# Antibody Fv variants against an MpsC domain protein

The starting design was an antibody Fv directed at the Na+-translocating membrane potential-generating system MpsC domain-containing protein from Bacillota.

Target sequence, possibly one domain of the protein: MKHPGQMVSAEQLIERQIARLIKENIGKGPVSTEVKITEDLVVCCFEGYLTKAEELIIGSGYSEKIIEYRSRYVTQCISEIETILKEILNRKIKSFFPSWIPEKNLACWTIFLD

Starting design: VH: QVQLQESGPGLVKPSETLSLTCTVSGFTDNDYFIHWVRQAPGKGLEWLGVINLEGETEYNTPFTSRLTISVDTSKNQFSLKLSSVTAADTAVYYCARTKYLPLDHWGQGTLVTVSS VL: EIVLTQSPDFQSVTPKEKVTITCRASQSVLNLVHWYQQKPDQSPKLLIKHASVLESGIPSRFSGSGSGTDFTLTINSLEAEDAATYYCQQAFSVPLTFGQGTKLEIK

Backbone model:
């Protein structure tokens, strides 16, 4: 998933800053973050983002509640995410589409750039 | 204010190891990278490699077997060692900083001449 | 590795003239091109970041444009102190690479 030997690419810098943002705001960051950038699109994929508490309730069938909670959280963080993209890419967010698969501890954000 | 300064011997014999130090000051956080860039006389800029404060490195492909970049955070020092030098390694060597992508602060450079 | 080709290699220019320097990348680098100015016997100095954003303290006669593979540095009214070598640099992928440089001299 991660590109070994690419420490200062735009993709890896965004990976680092977004993982740090999640850790600072939630208390736990994802185990891995992978970012792909095209002309007007940034895709962020996460593995292992669930907290211990969230992992416990997945087994109780509360995936929809996790998705709702995570989606509301990231909406509150859009301005911070945009600051990261502006500093690294000098671009703003046009639209933001988070997707979550809590049962597999996977997530993917699709970010269209303005 | 951020400052970088290179130091080391100006003359190195062929086949020996070139060793330089970049001393940094004025950094307010520890989320940055130090790059080494060289410039042969009358030539352009050549990126050599990069290091973060955790000591993780990445090297330009031609240099992977000869280049070692390291950090001593207790001394605010970054080091470059280039082994088995030849006359082709004669250049001005710069250290420079990124926080994000632009190399926004550069040292003054130090000339290293490889000669018998 | 991404190759950056600048044009021209050298230009002798008269003060007050408009100067245009181009940089072409061998593949798309988005807007991740930075421009540096290097005066004789000095280290490079950051001039333009993200293709078009002027670094703090750089005179407004400098501007940059471009995205993808084609980039331009413009000096709208050349001054004597602008005699230097100019480099574009891509920051899209490792290895970081520079253009070969464009040397400007005053007539």
């Amino acid at each position: 998933m991660k590109h070994p030997g690419q420490m200062v690419s735009a993709e890896q810098l965004i990976e680092r800053q977004i993982a740090r943002l999640i850790k600072e705001n939630i208390g736990k960051g994802p185990v891995s973050t992978e970012v792909k950038i095209t002309e007007d699109l940034v895709v962020c994929c996460f593995e292992g983002y669930l907290t211990k508490a969230e992992e416990l309730i997945i087994g109780s069938g509360y995936s929809e509640k996790i998705i709702e909670y995570r989606s509301r959280y990231v909406t509150q963080c859009i301005s911070e995410i945009e600051t990261i993209l502006k500093e690294i890419l000098n671009r703003k967010i046009k639209s933001f589409f988070p997707s979550w698969i809590p049962e597999k501890n996977l997530a993917c954000w699709t970010i269209f750039l303005d | 204010q951020v400052q970088l300064q290179e130091s080391g011997p100006g003359l190195v014999k062929p086949s020996e190891t070139l060793s330089l130090t970049c001393t940094v000051s004025g950094f307010t956080d520890n989320d940055y990278f130090i790059h080494w860039v060289r410039q042969a006389p009358g030539k352009g800029l050549e990126w050599l490699g990069v290091i973060n404060l955790e000591g993780e490195t990445e090297y330009n492909t031609p240099f992977t077997s000869r280049l070692t970049i390291s950090v001593d955070t207790s001394k605010n020092q970054f080091s470059l060692k280039l082994s088995s030098v030849t006359a082709a390694d004669t250049a001005v060597y710069y250290c420079a900083r990124t926080k994000y992508l632009p190399l926004d602060h550069w040292g003054q450079g130090t000339l290293v001449t490889v000669s018998s | 590795e991404i190759v950056l080709t600048q044009s021209p290699d050298f230009q002798s220019v008269t003060p007050k003239e408009k100067v245009t320097i181009t940089c072409r990348a061998s593949q798309s680098v988005l807007n991740l091109v930075h421009w540096y100015q290097q005066k004789p016997d000095q280290s490079p100095k950051l001039l333009i970041k993200h293709a078009s954003v002027l670094e703090s303290g750089i005179p407004s006669r400098f501007s940059g444009s471009g995205s993808g593979t084609d980039f331009t540095l413009t000096i709208n009214s050349l001054e004597a102190e602008d005699a230097a070598t100019y480099y574009c640099q891509q920051a899209f992928s490792v290895p970081l690479t520079f253009g070969q440089g464009t040397k400007l001299e005053i007539k």

All structures and binding changes described here were predicted by computation, and none was measured. Residues are numbered sequentially along each chain, without an antibody numbering scheme.

The heavy chain covered a loop near the target's N-terminus and the helix after it. Heavy-chain Phe33, His35, Val50 and Asn52 gathered around target Met7 and Val8, while heavy-chain Asp31 formed salt bridges with target Arg16 and Arg20. Heavy-chain Tyr100 and Leu101 reached from that helix to another carrying target Glu87 and Ile88. The light chain lay against target Ile88 to Asn90 and extended to target Ile37 and Glu39.

## Backbone contacts on either side of the site

Heavy-chain E58I + light-chain L30R was predicted to be a large regression from the parent, meaning the best design so far, here the starting one. Heavy-chain Glu58 had hydrogen-bonded to the backbone of target Gln6 and Met7, which an isoleucine side chain cannot do. Light-chain Leu30 had rested on target Ile37 and Glu39. The variant could not be placed reliably on the target, so its new contacts were unknown and neither mutation could be singled out.

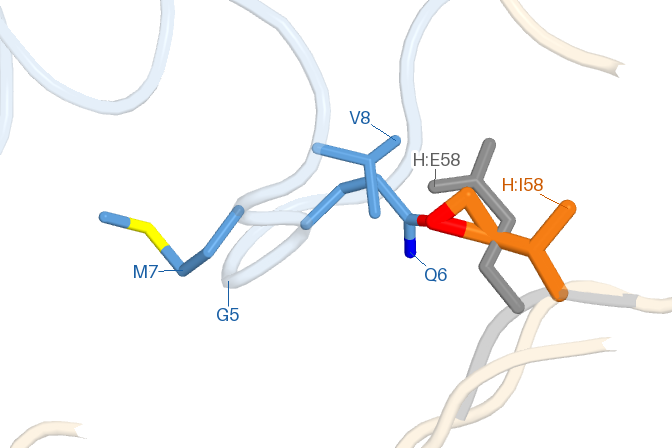
Heavy-chain E58I beside target Gly5 to Val8, with the old side chain gray, the new one orange and target residues blue. These views use one predicted model apiece and draw its polar contacts as dashes; the text follows the consensus of the predictions, so the two can differ.

If tested, heavy-chain H35E + light-chain H50N would be expected to come out far behind the parent. Heavy-chain His35 had touched target Val8, whereas the glutamate found no stable partner. Light-chain Asn50 still met target Asn90 but lacked the histidine's contact with target Leu89 and its hydrogen bond to the Ile88 backbone. A charge beside a hydrophobic residue and a lost hydrogen bond were both plausible costs.

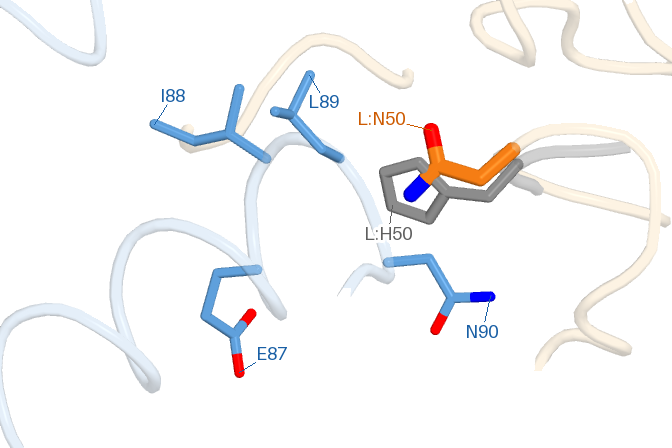
Light-chain H50N with target Glu87, Ile88, Leu89 and Asn90.

## Heavy-chain loops over Met7 and the helices

With heavy-chain Y100K, predicted affinity was greatly diminished versus the parent. The tyrosine in CDR-H3 had lain against target Gln17, Glu87 and Ile88, hydrogen-bonding to Glu87. Lysine kept the latter two partners and made a salt bridge with Glu87, but let go of Gln17. The charge pair apparently could not replace a side chain that spanned both helices.

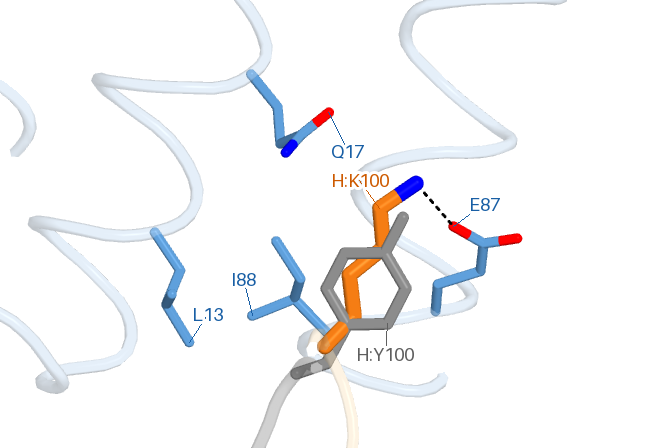
Heavy-chain Y100K among target Leu13, Gln17, Glu87 and Ile88.

Heavy-chain N52L + light-chain V53H was a computed regression from the parent. Heavy-chain residue 52 touched target Met7 in either form, and light-chain residue 53 still only grazed target Asn90. A few contacts appeared elsewhere, while heavy-chain Tyr100 lost target Gln17. The contacts at the mutated positions did not explain the decline.

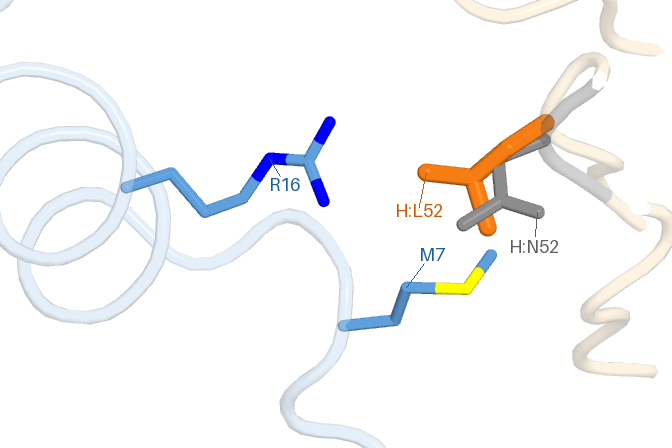
Heavy-chain N52L near target Met7 and Arg16.

Heavy-chain Y100N was expected to come out about level with the parent. Asparagine stayed against target Glu87 and Ile88 and hydrogen-bonded to target Gln17, which lost its bond to heavy-chain Asp31. This suggested that neither the aromatic ring nor its hydrogen bond to Glu87 was essential, provided the residue still engaged both helices. The mutation was not carried forward.

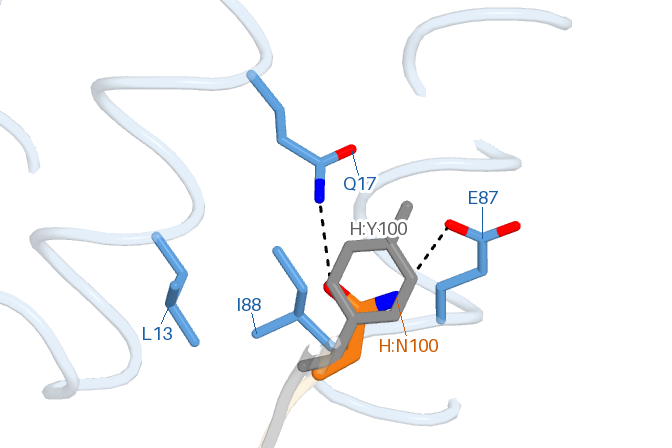
Heavy-chain Y100N with target Leu13, Gln17, Glu87 and Ile88.

For heavy-chain F33D, modelled affinity was lower than the parent's. The CDR-H1 phenylalanine had covered a hydrophobic patch formed by target Met7, Val8 and Leu13. Aspartate exchanged this for a salt bridge with target Arg16, and heavy-chain Glu58 lost its hold on target Gly5 and Gln6. Burying the patch seemed to be worth more than the added charge pair.

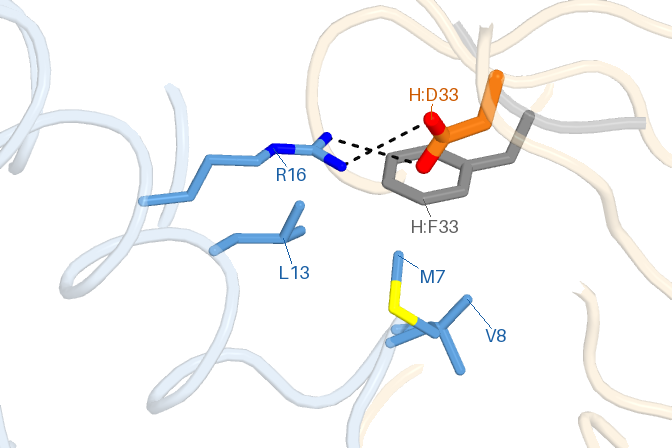
Heavy-chain F33D beside target Met7, Val8, Leu13 and Arg16.

## From Leu89 across to Val8

Light-chain L32I brought essentially no predicted change from the parent. Both isomers leaned on target Leu89, and light-chain Leu30 picked up a contact with target Thr38. This hydrophobic contact appeared to tolerate either branching pattern, and the parent kept its leucine.

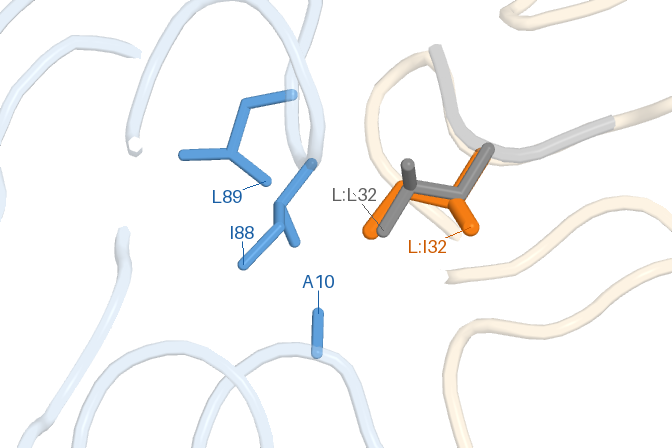
Light-chain L32I near target Ala10, Ile88 and Leu89.

Heavy-chain Y100S + light-chain A91F was expected to finish behind the parent. The short serine only skimmed target Leu13 and Glu87, giving up the tyrosine's reach across the helices. Light-chain Phe91 pressed on target Val8, which alanine had hardly reached, but heavy-chain Leu101 lost target Ala10. The lost packing may have outweighed the gain, although neither mutation was tried alone.

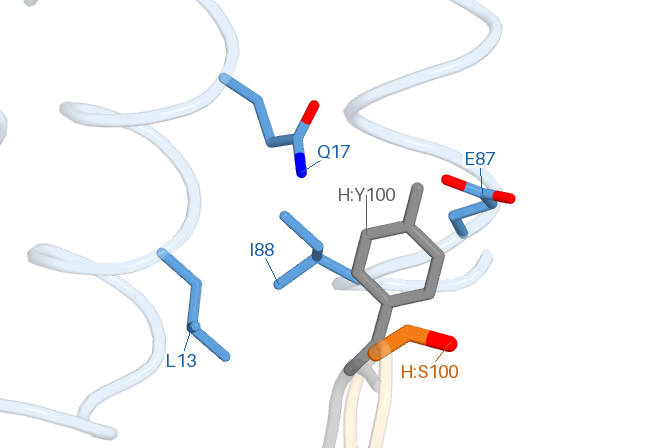
Heavy-chain Y100S among target Leu13, Gln17, Glu87 and Ile88.

With heavy-chain L101W, computed affinity fell below the parent's. Leucine had fitted against target Ala10, Leu13 and Ile88. Tryptophan left them to lie on target Val8 and hydrogen-bond to its backbone, probably because the indole was too bulky for the original space.

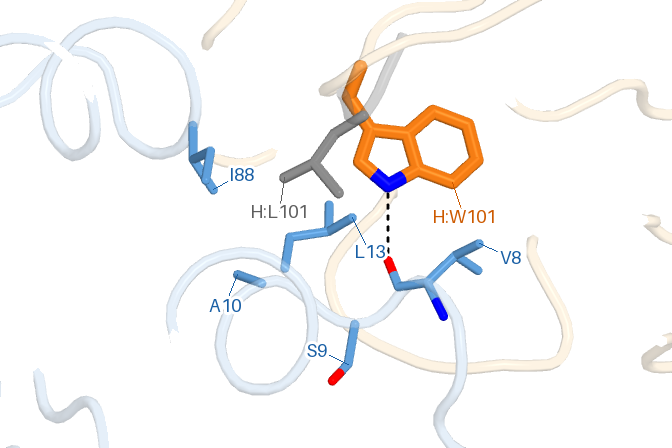
Heavy-chain L101W with target Val8, Ser9, Ala10, Leu13 and Ile88.

Heavy-chain F33W + V50K was modelled as a step back from the parent. Both original residues had covered target Met7 and Val8. Tryptophan merely brushed target Gln12, Leu13 and Arg16, while lysine hydrogen-bonded to Gln12. Heavy-chain His35 and Asn52 also lost their contacts with the target loop, though light-chain Phe92 gained some. Together, the added bulk and charge seemed to disrupt the heavy chain's hydrophobic fit.

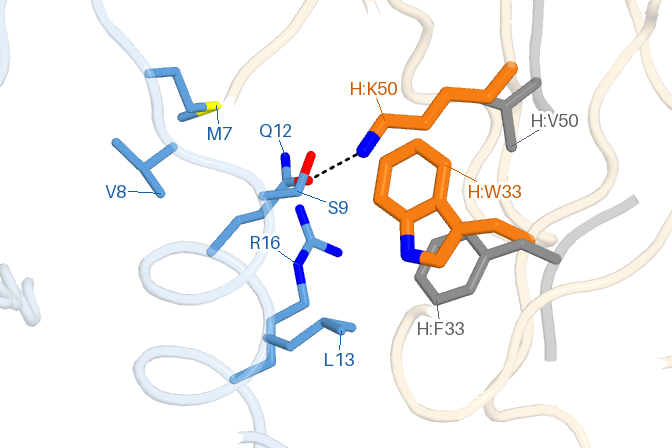
Heavy-chain F33W + V50K beside target Met7, Val8, Ser9, Gln12, Leu13 and Arg16.

## CDR-L3 and CDR-H3

Light-chain V94G was predicted to come out ahead of the parent. Valine had made only glancing contact with target Gly5, Gln6 and Val8, and glycine was similarly marginal near target Val8 and Ser9. However, light-chain Phe92 gained a backbone-to-backbone hydrogen bond with target Ala10. Removing a branched side chain may have let CDR-L3 settle against the target. This design became the parent.

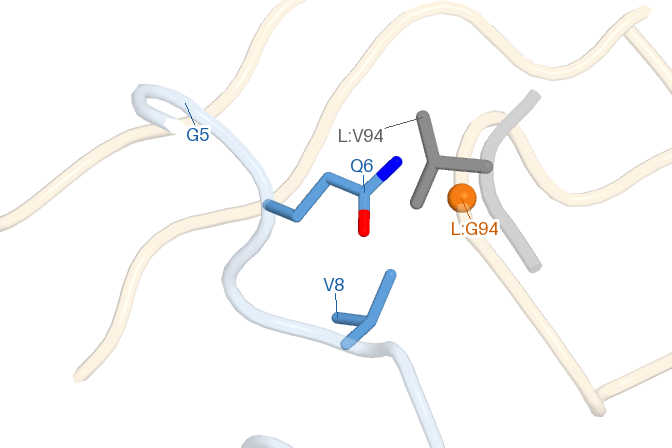
Light-chain V94G near target Gly5, Gln6 and Val8.

With heavy-chain L103F, predicted affinity improved over the new parent. Neither leucine nor phenylalanine at this CDR-H3 position touched the target consistently, so the contacts offered no explanation. The ring might have supported the loop from within the antibody. The mutation was carried forward.

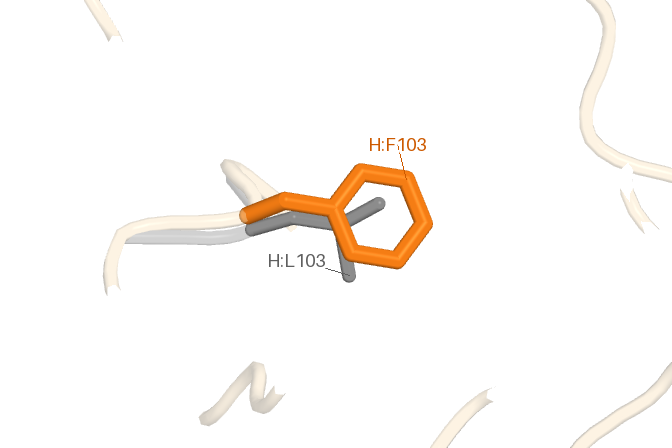
Heavy-chain L103F, with no target residue near enough to draw.

Heavy-chain L101G + light-chain G94A was a computed improvement on the parent. By this stage heavy-chain Leu101 rested only on target Leu13, so glycine, which just grazed that residue, gave up little. Light-chain Ala94 stayed on the fringe of target Val8 and Ser9. The gains lay elsewhere: heavy-chain Phe33 closed onto target Val8 and Arg16, and heavy-chain Asp31 onto target Arg20. The pair may have let CDR-H1 sit more snugly, but their separate effects were unknown. Both entered the parent.

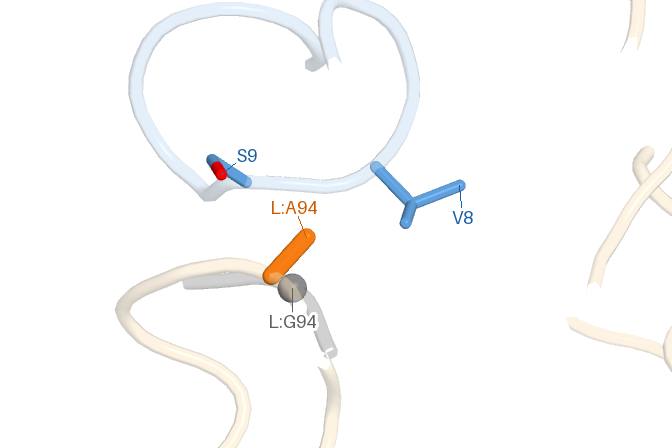
Light-chain G94A beside target Val8 and Ser9.

## The Gly5 to Val8 loop and its neighbours

If tested, heavy-chain E58I + Y100A would be expected to fall far behind the parent. Isoleucine touched target Gly5, Met7 and Val8 but forfeited the glutamate's hydrogen bond to the Met7 backbone. Alanine kept target Glu87 and Ile88 without reaching Gln17. Heavy-chain Phe33 and His35 also came away from target Val8. Either mutation, or both, could have been responsible.

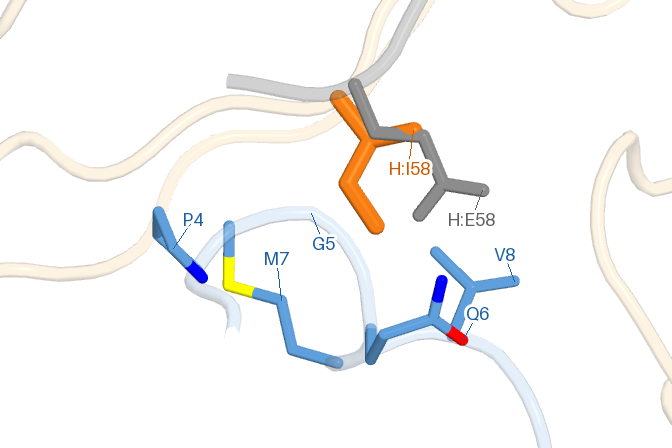
Heavy-chain E58I along target Pro4 to Val8.

For heavy-chain F33Y + light-chain L96F, the parent's modelled affinity was roughly retained. Tyrosine still covered target Met7, Val8 and Leu13, though no longer Arg16, and light-chain residue 96 touched target Val8 in either form. Heavy-chain His35 and light-chain His50 shed some contacts, but keeping the hydrophobic patch covered may have limited the effect. Neither mutation was kept.

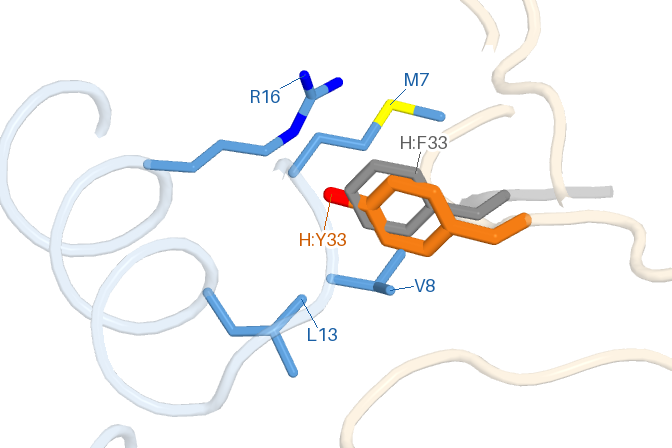
Heavy-chain F33Y with target Met7, Val8, Leu13 and Arg16.

Heavy-chain F33Q was a predicted regression from the parent. Glutamine touched target Met7 and hydrogen-bonded to its backbone, but lost the ring's contacts with target Val8, Leu13 and Arg16. Target Arg16 also traded its salt bridges with heavy-chain Asp31 and Glu54 for one with heavy-chain Glu56. As with aspartate, a polar interaction seemed a poor substitute for covering the patch.

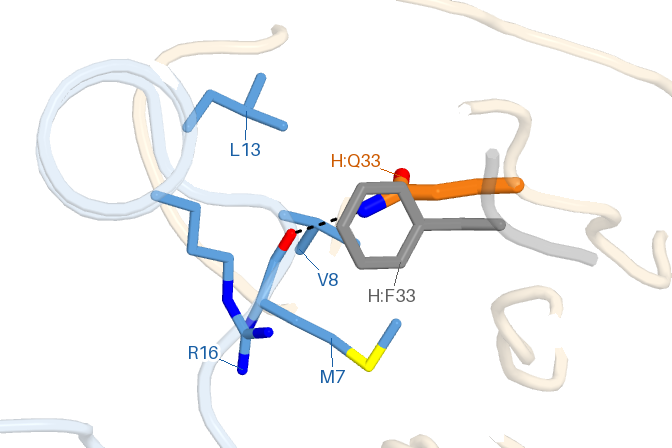
Heavy-chain F33Q beside target Met7, Val8, Leu13 and Arg16.

## The whole interface

The best design overall carried heavy-chain L101G + L103F and light-chain V94A, the last reached by way of glycine. It was predicted to bind far better than the starting design, and its interface was modelled with confidence.

Final design: VH: QVQLQESGPGLVKPSETLSLTCTVSGFTDNDYFIHWVRQAPGKGLEWLGVINLEGETEYNTPFTSRLTISVDTSKNQFSLKLSSVTAADTAVYYCARTKYGPFDHWGQGTLVTVSS VL: EIVLTQSPDFQSVTPKEKVTITCRASQSVLNLVHWYQQKPDQSPKLLIKHASVLESGIPSRFSGSGSGTDFTLTINSLEAEDAATYYCQQAFSAPLTFGQGTKLEIK

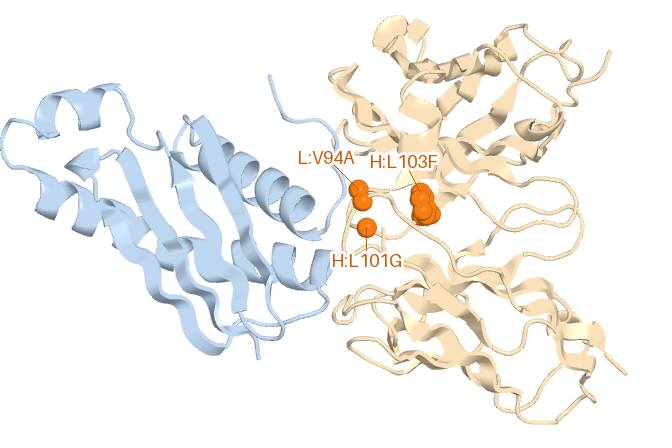
The final complex, with the target pale blue, the binder pale orange and side chains that differ from the start as orange spheres.

## What the target wants from a binder

The predictions favored a single aromatic ring at heavy-chain position 33, phenylalanine or probably tyrosine, over target Met7, Val8 and Leu13, supported by heavy-chain His35 and Val50. At heavy-chain position 100 they favored a neutral side chain, tyrosine or asparagine, that reached target Gln17 as well as Glu87 and Ile88.

The best design also kept acidic heavy-chain Asp31 and Glu54 against the target's arginines, heavy-chain Glu58 bonded to the target Met7 backbone, and light-chain His50 bonded to the backbone around target Ile88. These residues were never mutated alone, so their individual worth was uncertain. Target Leu89 accepted leucine or isoleucine at light-chain position 32.

The predicted gains came with little direct contact from the new residues: a small side chain at light-chain position 94, phenylalanine at heavy-chain position 103 and, as part of a pair, glycine at heavy-chain position 101. The predictions argued against tryptophan at heavy-chain position 101, lysine at 100, and aspartate or glutamine at 33. Each of those made a new salt bridge or hydrogen bond while giving up existing packing, and each ranked below its parent.